The target was a metal-sulfur cluster biosynthetic enzyme from Weissella, or possibly one domain of it. The site ran from the helix near its N-terminus, across a neighbouring strand, to the loops and helical turns near its C-terminus. The binder was a nanobody, numbered here sequentially along its chain. All structures and outcomes below were computed, and none was tested at the bench.

Target sequence: MLLRAEIAARLATVEDPELRCDIVALGLIYNIEVVNQQAIITLTWTMLGCPLTDLLEKRIRRAVLASSAIELVAFRVVWTPRWHKDMMTPYAKMLLGVK

Starting nanobody: EVQLQASGGGLVQAGGSLRLSCAASGRDVGVSIMAWFRQAPGKEREFVTAINWRGDNTSYTDSVKGRFTISRDNAKNTVYLEMNSLKPEDTAVYYCATNNWIGVPKEYDESWYDYWGQGTQVTVSS

Each mutant was made from the working design, the best so far, and compared with it. Mutated residues always belong to the binder, and the partners they touched belong to the target.

The first mutant changed Ser32 to Tyr in CDR1 and Ile102 to Leu in CDR3. Ser32 had hydrogen-bonded to Arg4, while Ile102 lay against the target's Ile29 and Ile32 and made a backbone-to-backbone hydrogen bond with Tyr30. What the pair did to predicted binding was weaken it greatly. No reliable pose emerged, perhaps because a tyrosine ring needs far more room than serine.

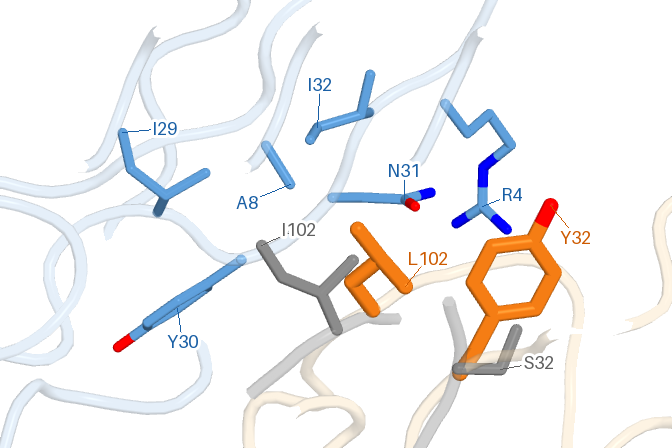
Ser32 to Tyr and Ile102 to Leu overlaid on the earlier pose near the target's Arg4 and Ile29 to Ile32, with old side chains gray, new ones orange and target residues blue. In every panel, a dashed line is a polar contact in that particular model; the description keeps to bonds found in a majority of the models.

Next came Arg54 to Lys in CDR2, with Asn100 to Glu and Trp112 to Tyr in CDR3. Arg54 had grazed Ala12, Asn100 shared a backbone hydrogen bond with Arg4, and Trp112 rested on Pro81. Following these mutations, the binder was predicted to bind far more weakly. Its placement was uncertain, so an acid offered near Arg4 was apparently not enough in this combination.

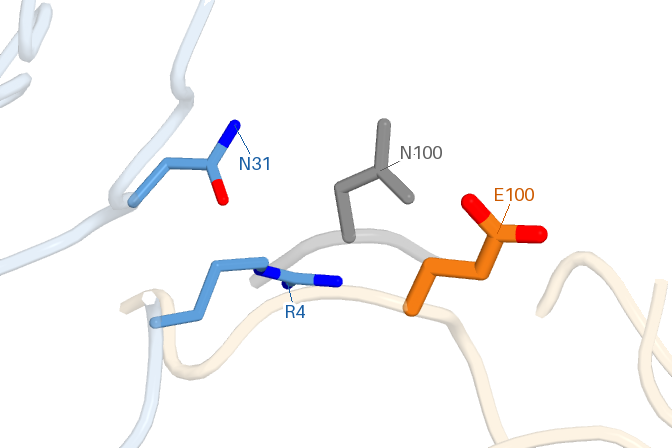
Asn100 to Glu beside the target's Arg4 and Asn31.

The third mutant combined Trp101 to Leu and Glu107 to Arg, both in CDR3. Trp101 had covered Tyr30, Asn31 and Pro81, and Glu107 only brushed Pro81. For this binder, the pair severely hindered predicted binding and left the complex poorly defined. Leucine may be too small to replace the broad indole ring.

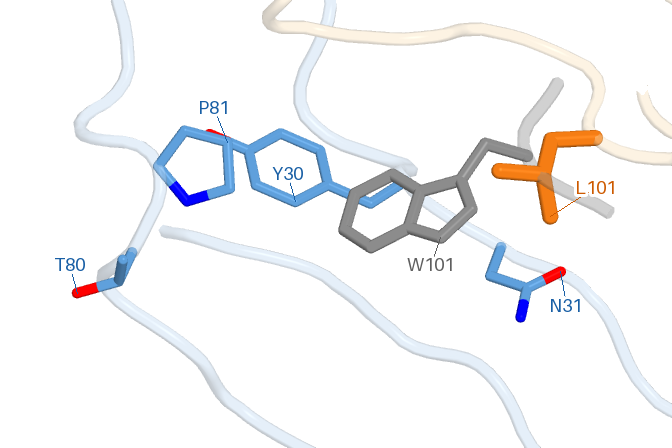
Trp101 to Leu among the target's Tyr30, Asn31, Thr80 and Pro81.

Val31 to Thr in CDR1 was then joined by Ile102 to Leu and Asp109 to Arg in CDR3. Val31 had leaned on Arg4 and Ala5, Ile102 sat along the target strand, and Asp109 had no lasting partner. These mutations strengthened predicted binding, and the mutant became the working design.

Thr31 hydrogen-bonded to Arg4 through both backbone and side chain while still touching Ala5. Leu102 kept the bond to Tyr30 and nestled against Arg4, Asn31 and Ile32. The binder's Val104 gained contact with Met87, and Arg109 stayed free of the target. Threonine adds a hydroxyl to a valine-like shape, which plausibly suits Arg4, though no mutation was isolated. Leucine's acceptance here also made Tyr32 the likelier problem in the first mutant.

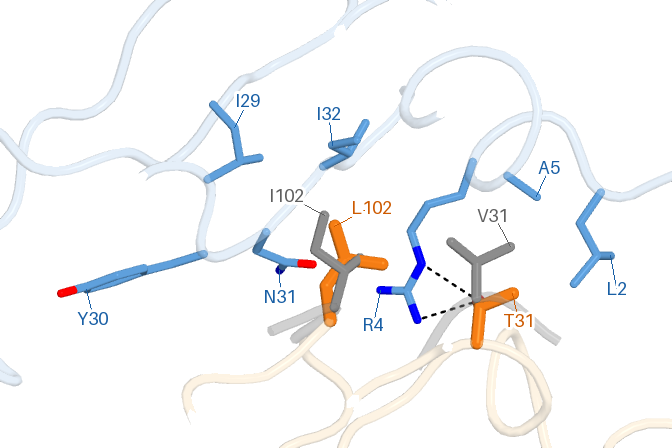
Val31 to Thr and Ile102 to Leu with the target's Arg4, Ala5 and Ile29 to Ile32.

The fifth mutant carried Ser32 to Tyr, Trp101 to Leu and Lys106 to Gly. In the new working design, Ser32 still bonded to Arg4, Trp101 lay over Tyr30, Asn31 and Thr42, and Lys106 in CDR3 rested against Asp86 and Met87. Afterwards, the binder was expected to bind much more weakly. It had no dependable pose, as with the earlier mutants containing Tyr32 or Leu101.

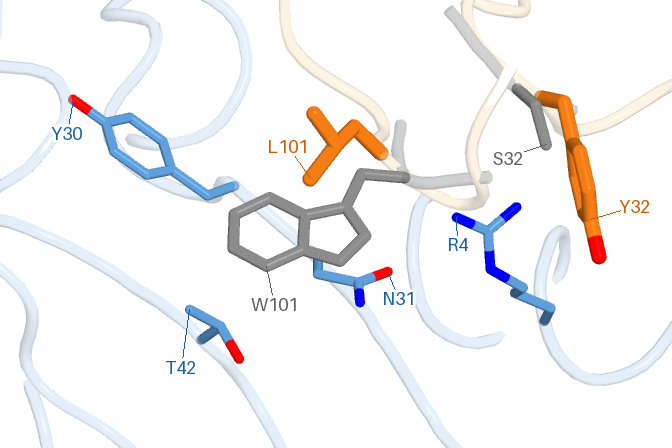
Ser32 to Tyr and Trp101 to Leu near the target's Arg4, Tyr30, Asn31 and Thr42.

Trp53 to Arg in CDR2 and Trp112 to Val came next. Trp53 had sat on Ala8 of the first helix, and Trp112 against Thr80 and Pro81. For this binder, the exchange badly hindered modelled binding, and its position could not be settled. Alanine and proline offer nonpolar surfaces, which a flat ring probably covers better than a charged or short side chain.

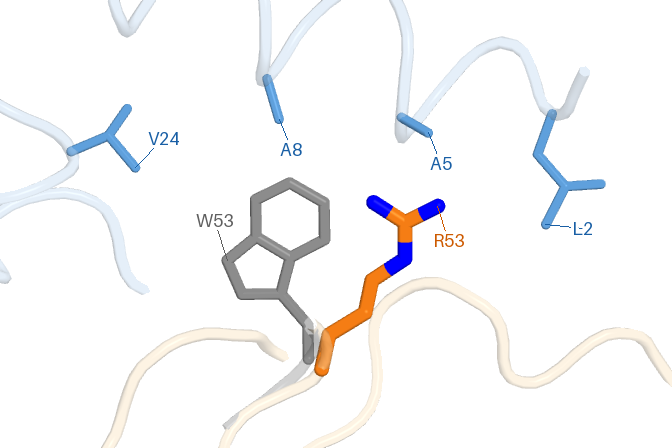
Trp53 to Arg overlaid on the earlier pose, near the target's Ala5, Ala8 and Val24.

The seventh mutant returned Thr31 to Val and added Val104 to Thr and Lys106 to Gly. Thr31 had bonded to Arg4, Val104 touched Tyr30 and Met87, and Lys106 met Asp86 and Met87. The predicted effect was weaker binding. Val31 kept the backbone bond to Arg4 but lost the side-chain one, and the bond from Ser32 vanished too. Thr104 retained valine's partners, while Gly106 had no steady contact. The reduced bonding around Arg4 was a plausible cause.

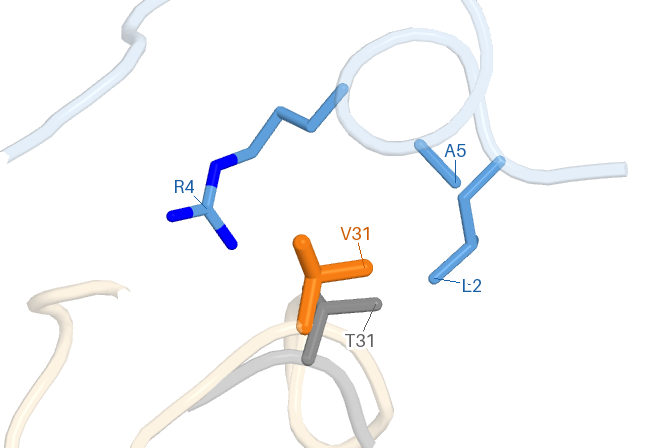
Thr31 to Val beside the target's Leu2, Arg4 and Ala5.

Asp28 to Gly in CDR1 was then combined with Asn100 to Leu and Glu107 to Trp. Asp28 and Asn100 had each shared a backbone hydrogen bond with Arg4, Asp28 also lay against it, and Glu107 skimmed Pro81. Following these mutations, computed binding was far weaker and the pose unreliable. Removing polar side chains from around an arginine may have been costly.

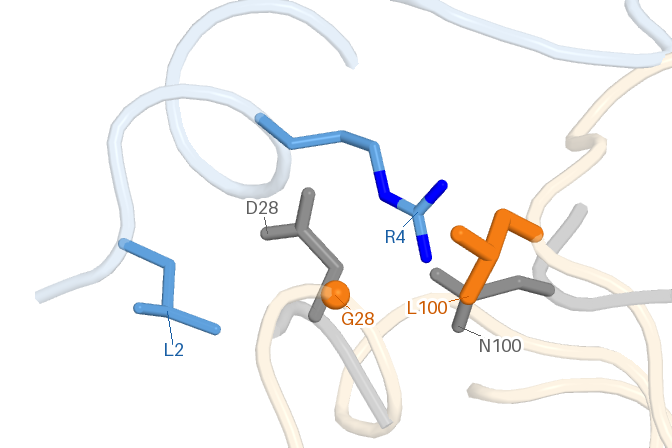
Asp28 to Gly and Asn100 to Leu overlaid on the earlier pose, by the target's Leu2 and Arg4.

The ninth mutant had Ser32 to Thr, Asp56 to Gln in CDR2, and Leu102 to Ile. Ser32 had bonded to Arg4, Asp56 grazed Thr89 and Pro90, and Leu102 fitted against Arg4, Asn31 and Ile32. These conservative changes greatly hindered predicted binding, leaving no trustworthy pose. Isoleucine had been accommodated in the starting design, so suspicion fell more on Thr32 or Gln56.

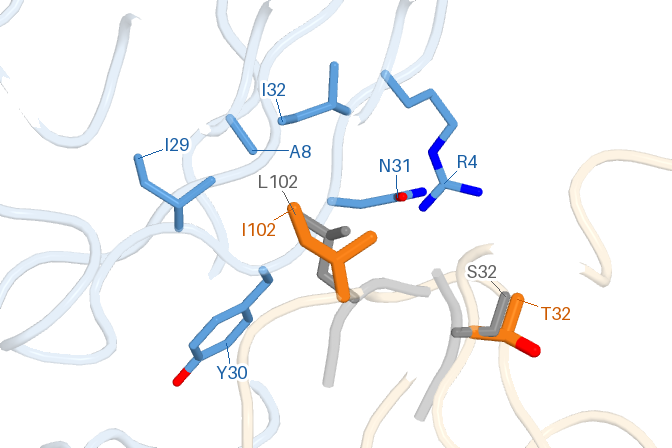
Ser32 to Thr and Leu102 to Ile with the target's Arg4, Ala8 and Ile29 to Ile32.

Next were Asn100 to Gln, Leu102 to Val and Glu107 to Tyr. Asn100 and Leu102 had both met Arg4, Leu102 also followed the strand, and Glu107 brushed Pro81. What this set did to modelled binding was weaken it sharply. The arrangement was unresolved, though valine may be too short to fill leucine's place.

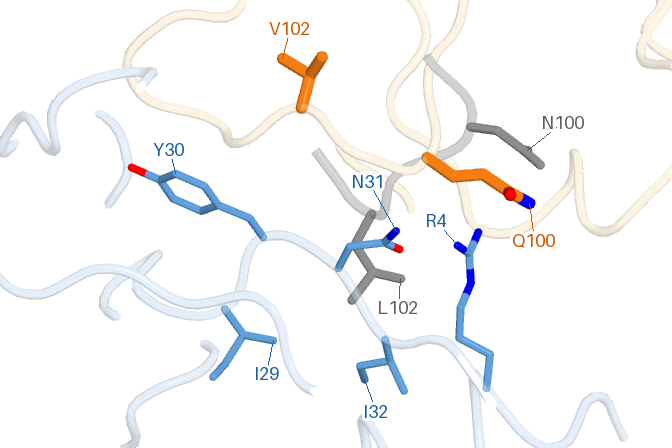
Asn100 to Gln and Leu102 to Val overlaid on the earlier pose, near the target's Arg4 and Ile29 to Ile32.

The eleventh mutant made Arg54 to Leu, Val104 to Thr and Glu107 to Tyr. Arg54 had lightly touched Val24, Val104 lay against Tyr30 and Met87, and Glu107 was at the edge of Pro81. With these in place, the binder was predicted to bind far more weakly and could not be placed reliably. Thr104 had kept its contacts before, which pointed tentatively to the other mutations.

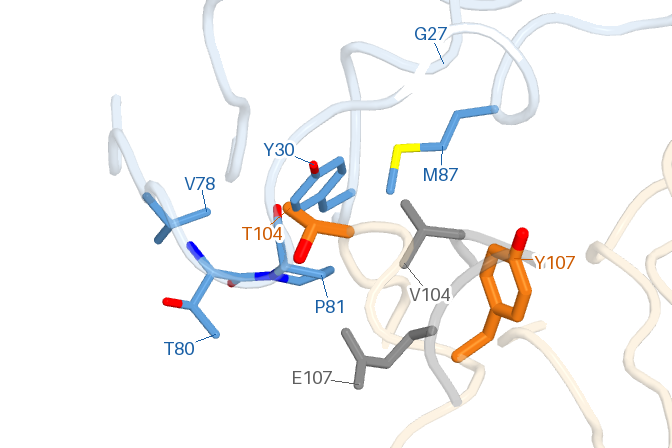
Val104 to Thr and Glu107 to Tyr overlaid on the earlier pose, among the target's Tyr30, Pro81 and Met87.

Asn100 to Gly was then paired with Lys106 to Gly, removing side chains that had sat near Arg4 and against Asp86 and Met87, respectively. For this binder, the pair strongly hindered predicted binding. Gly100 preserved the backbone bond to Arg4, and Gly106 had no lasting partner. The contacts explained little of so large a drop, although Asn100 may help hold CDR3 in shape.

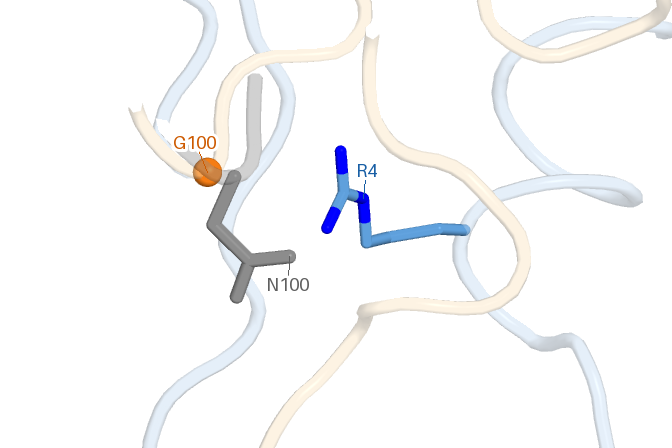
Asn100 to Gly beside the target's Arg4.

The thirteenth mutant combined Thr31 to Asp, Asn57 to Ser and Arg109 to Lys. Thr31 had bonded to Arg4, Arg109 had no steady partner, and Asn57 in CDR2 hydrogen-bonded to the backbone of Asp86, Met87 and Met88 while touching Thr89. Predicted binding fell steeply, with no clear pose. Serine is shorter than asparagine and probably could not reproduce that network.

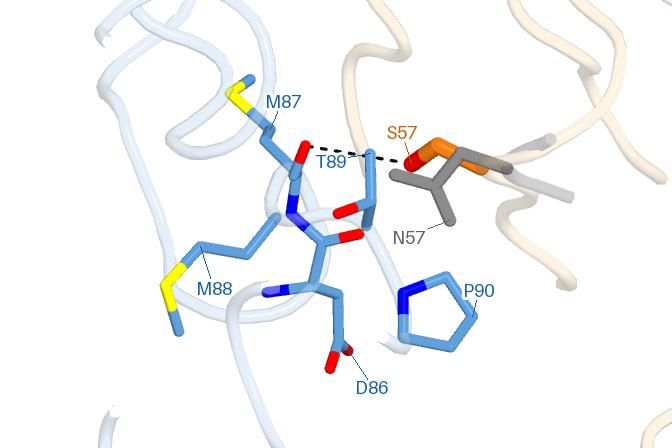
Asn57 to Ser beside the target's Asp86 to Pro90.

Ser32 to Asp, Trp101 to Leu and Glu107 to Arg followed, altering a hydrogen-bond partner of Arg4, the ring over Tyr30, Asn31 and Thr42, and a marginal neighbour of Pro81. After these mutations, the binder was expected to bind much more weakly. The pose was again uncertain, as in every mutant that had replaced Ser32 or Trp101.

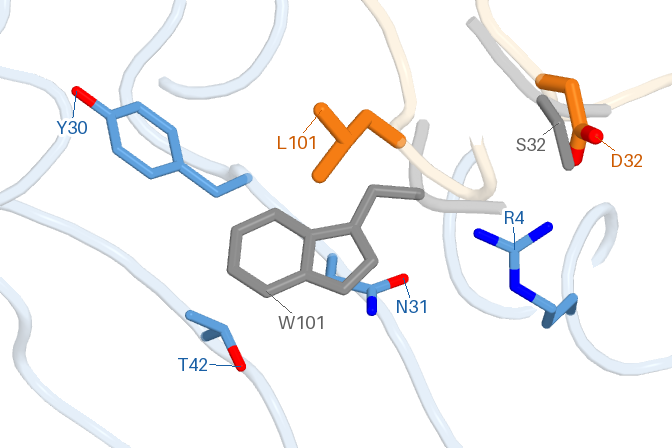
Ser32 to Asp and Trp101 to Leu near the target's Arg4, Tyr30, Asn31 and Thr42.

The fifteenth mutant carried Thr31 to Asn, Asn57 to Trp and Glu107 to Asp. Thr31 had engaged Arg4 and Ala5, Asn57 the backbone from Asp86 to Met88, and Glu107 only the fringe of Pro81. Together they greatly hindered computed binding, and no convincing complex formed. Like serine, tryptophan lacks the amide that seemed to suit this stretch of backbone.

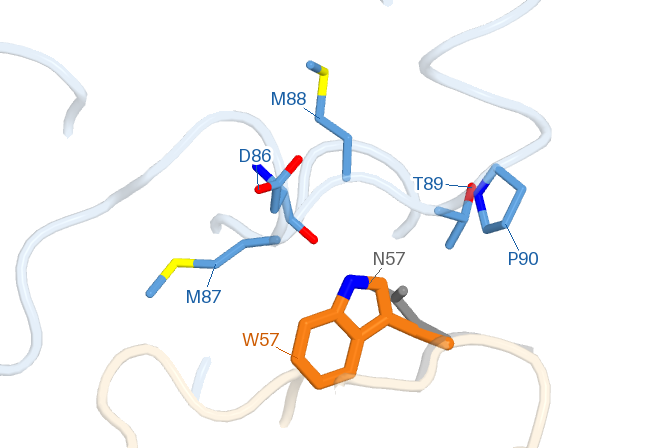
Asn57 to Trp overlaid on the earlier pose, against the target's Asp86 to Pro90.

Then came Asp28 to Leu, Leu102 to Lys and Trp112 to Ala. Asp28 had lain against Arg4, Leu102 against Arg4, Asn31 and Ile32, and Trp112 against Thr80 and Pro81. What they did to predicted binding was weaken it drastically. The pose was indeterminate, but a lysine between Arg4 and a nonpolar isoleucine would probably be unfavorable, and alanine offers little to cover Pro81.

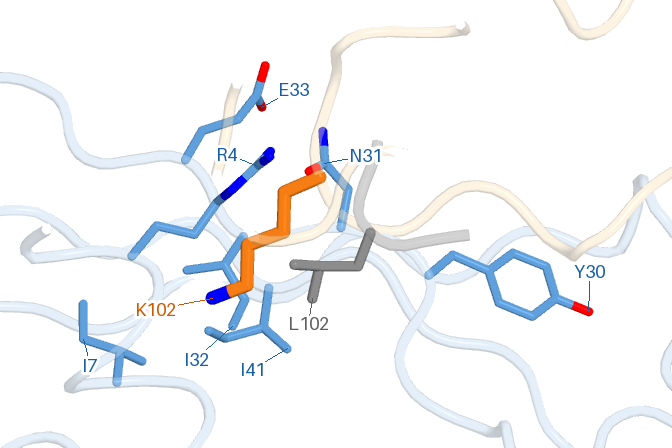
Leu102 to Lys overlaid on the earlier pose, near the target's Arg4, Ile7 and Tyr30 to Glu33.

The seventeenth mutant paired Lys106 to Gly with Glu107 to Arg. Lys106 had rested on Asp86 and Met87, and Glu107 had grazed Pro81. Following these mutations, the binder was predicted to bind more strongly, and this mutant became the working design.

Gly106 only brushed His84 and Met87, and Arg107 had no steady partner. Asn100 gained contact with the target's Asn31, but Trp101 left Tyr30 and Asn31, and Val104 left Met87. These contacts did not explain the gain, which may have reflected a change in loop shape. Both mutations had appeared separately in poorer mutants, so either their companions had been responsible or they helped only together.

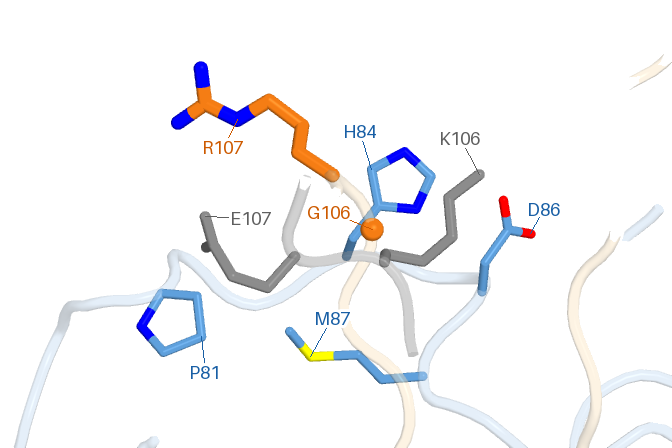
Lys106 to Gly and Glu107 to Arg near the target's Pro81, His84, Asp86 and Met87.

Gly26 to Ala in CDR1 was next combined with Arg54 to Gln. Gly26 had just reached Met1, and Arg54 had skimmed Ala12. For this binder, the pair severely hindered predicted binding and left the pose in doubt. Such faint contacts could not account for this, though either residue might support its own loop.

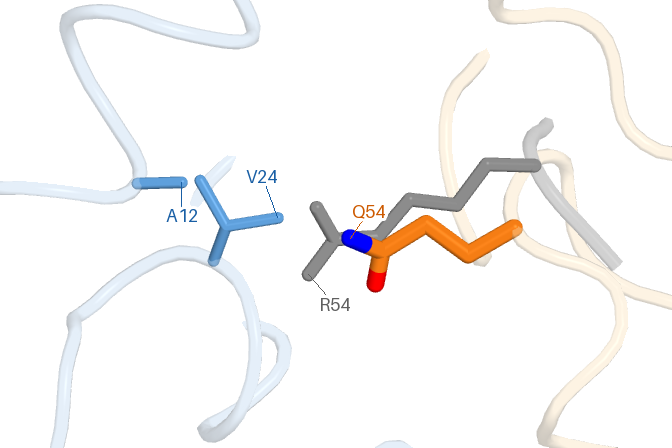
Arg54 to Gln near the target's Ala12 and Val24.

The best design overall was the seventeenth mutant, which carried Val31 to Thr, Ile102 to Leu, Lys106 to Gly, Glu107 to Arg and Asp109 to Arg. Its predicted binding was far better than that of the starting nanobody, and its interface was modelled with confidence.

Final nanobody: EVQLQASGGGLVQAGGSLRLSCAASGRDVGTSIMAWFRQAPGKEREFVTAINWRGDNTSYTDSVKGRFTISRDNAKNTVYLEMNSLKPEDTAVYYCATNNWLGVPGRYRESWYDYWGQGTQVTVSS

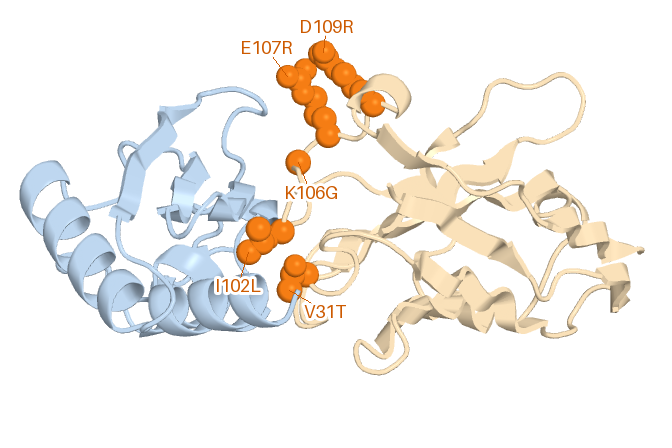
The whole final complex, with the target pale blue, the binder pale orange and side chains that differ from the start as orange spheres.

On this target, the predictions favored surrounding Arg4 with compact polar residues: the binder's Asp28, Thr31, Ser32 and Asn100. They favored leucine at binder position 102, set against the target's Arg4, Asn31 and Ile32 with its backbone bonded to Tyr30, and the amide of Asn57 facing the backbone from Asp86 to Met88. Large aromatic rings suited the nonpolar patches, with the binder's Trp53 on Ala8 and Val24, and its Trp101 and Trp112 on Pro81. Gly106 and Arg107 were favored as a pair despite making little contact.

The predictions argued against shrinking or replacing those tryptophans, substituting Ser32, Asn57 or Asn100, putting a short or charged residue at 102, or assuming that a peripheral residue such as Arg54 was free to change. Because every mutant carried several mutations, these preferences remained inferences about individual positions.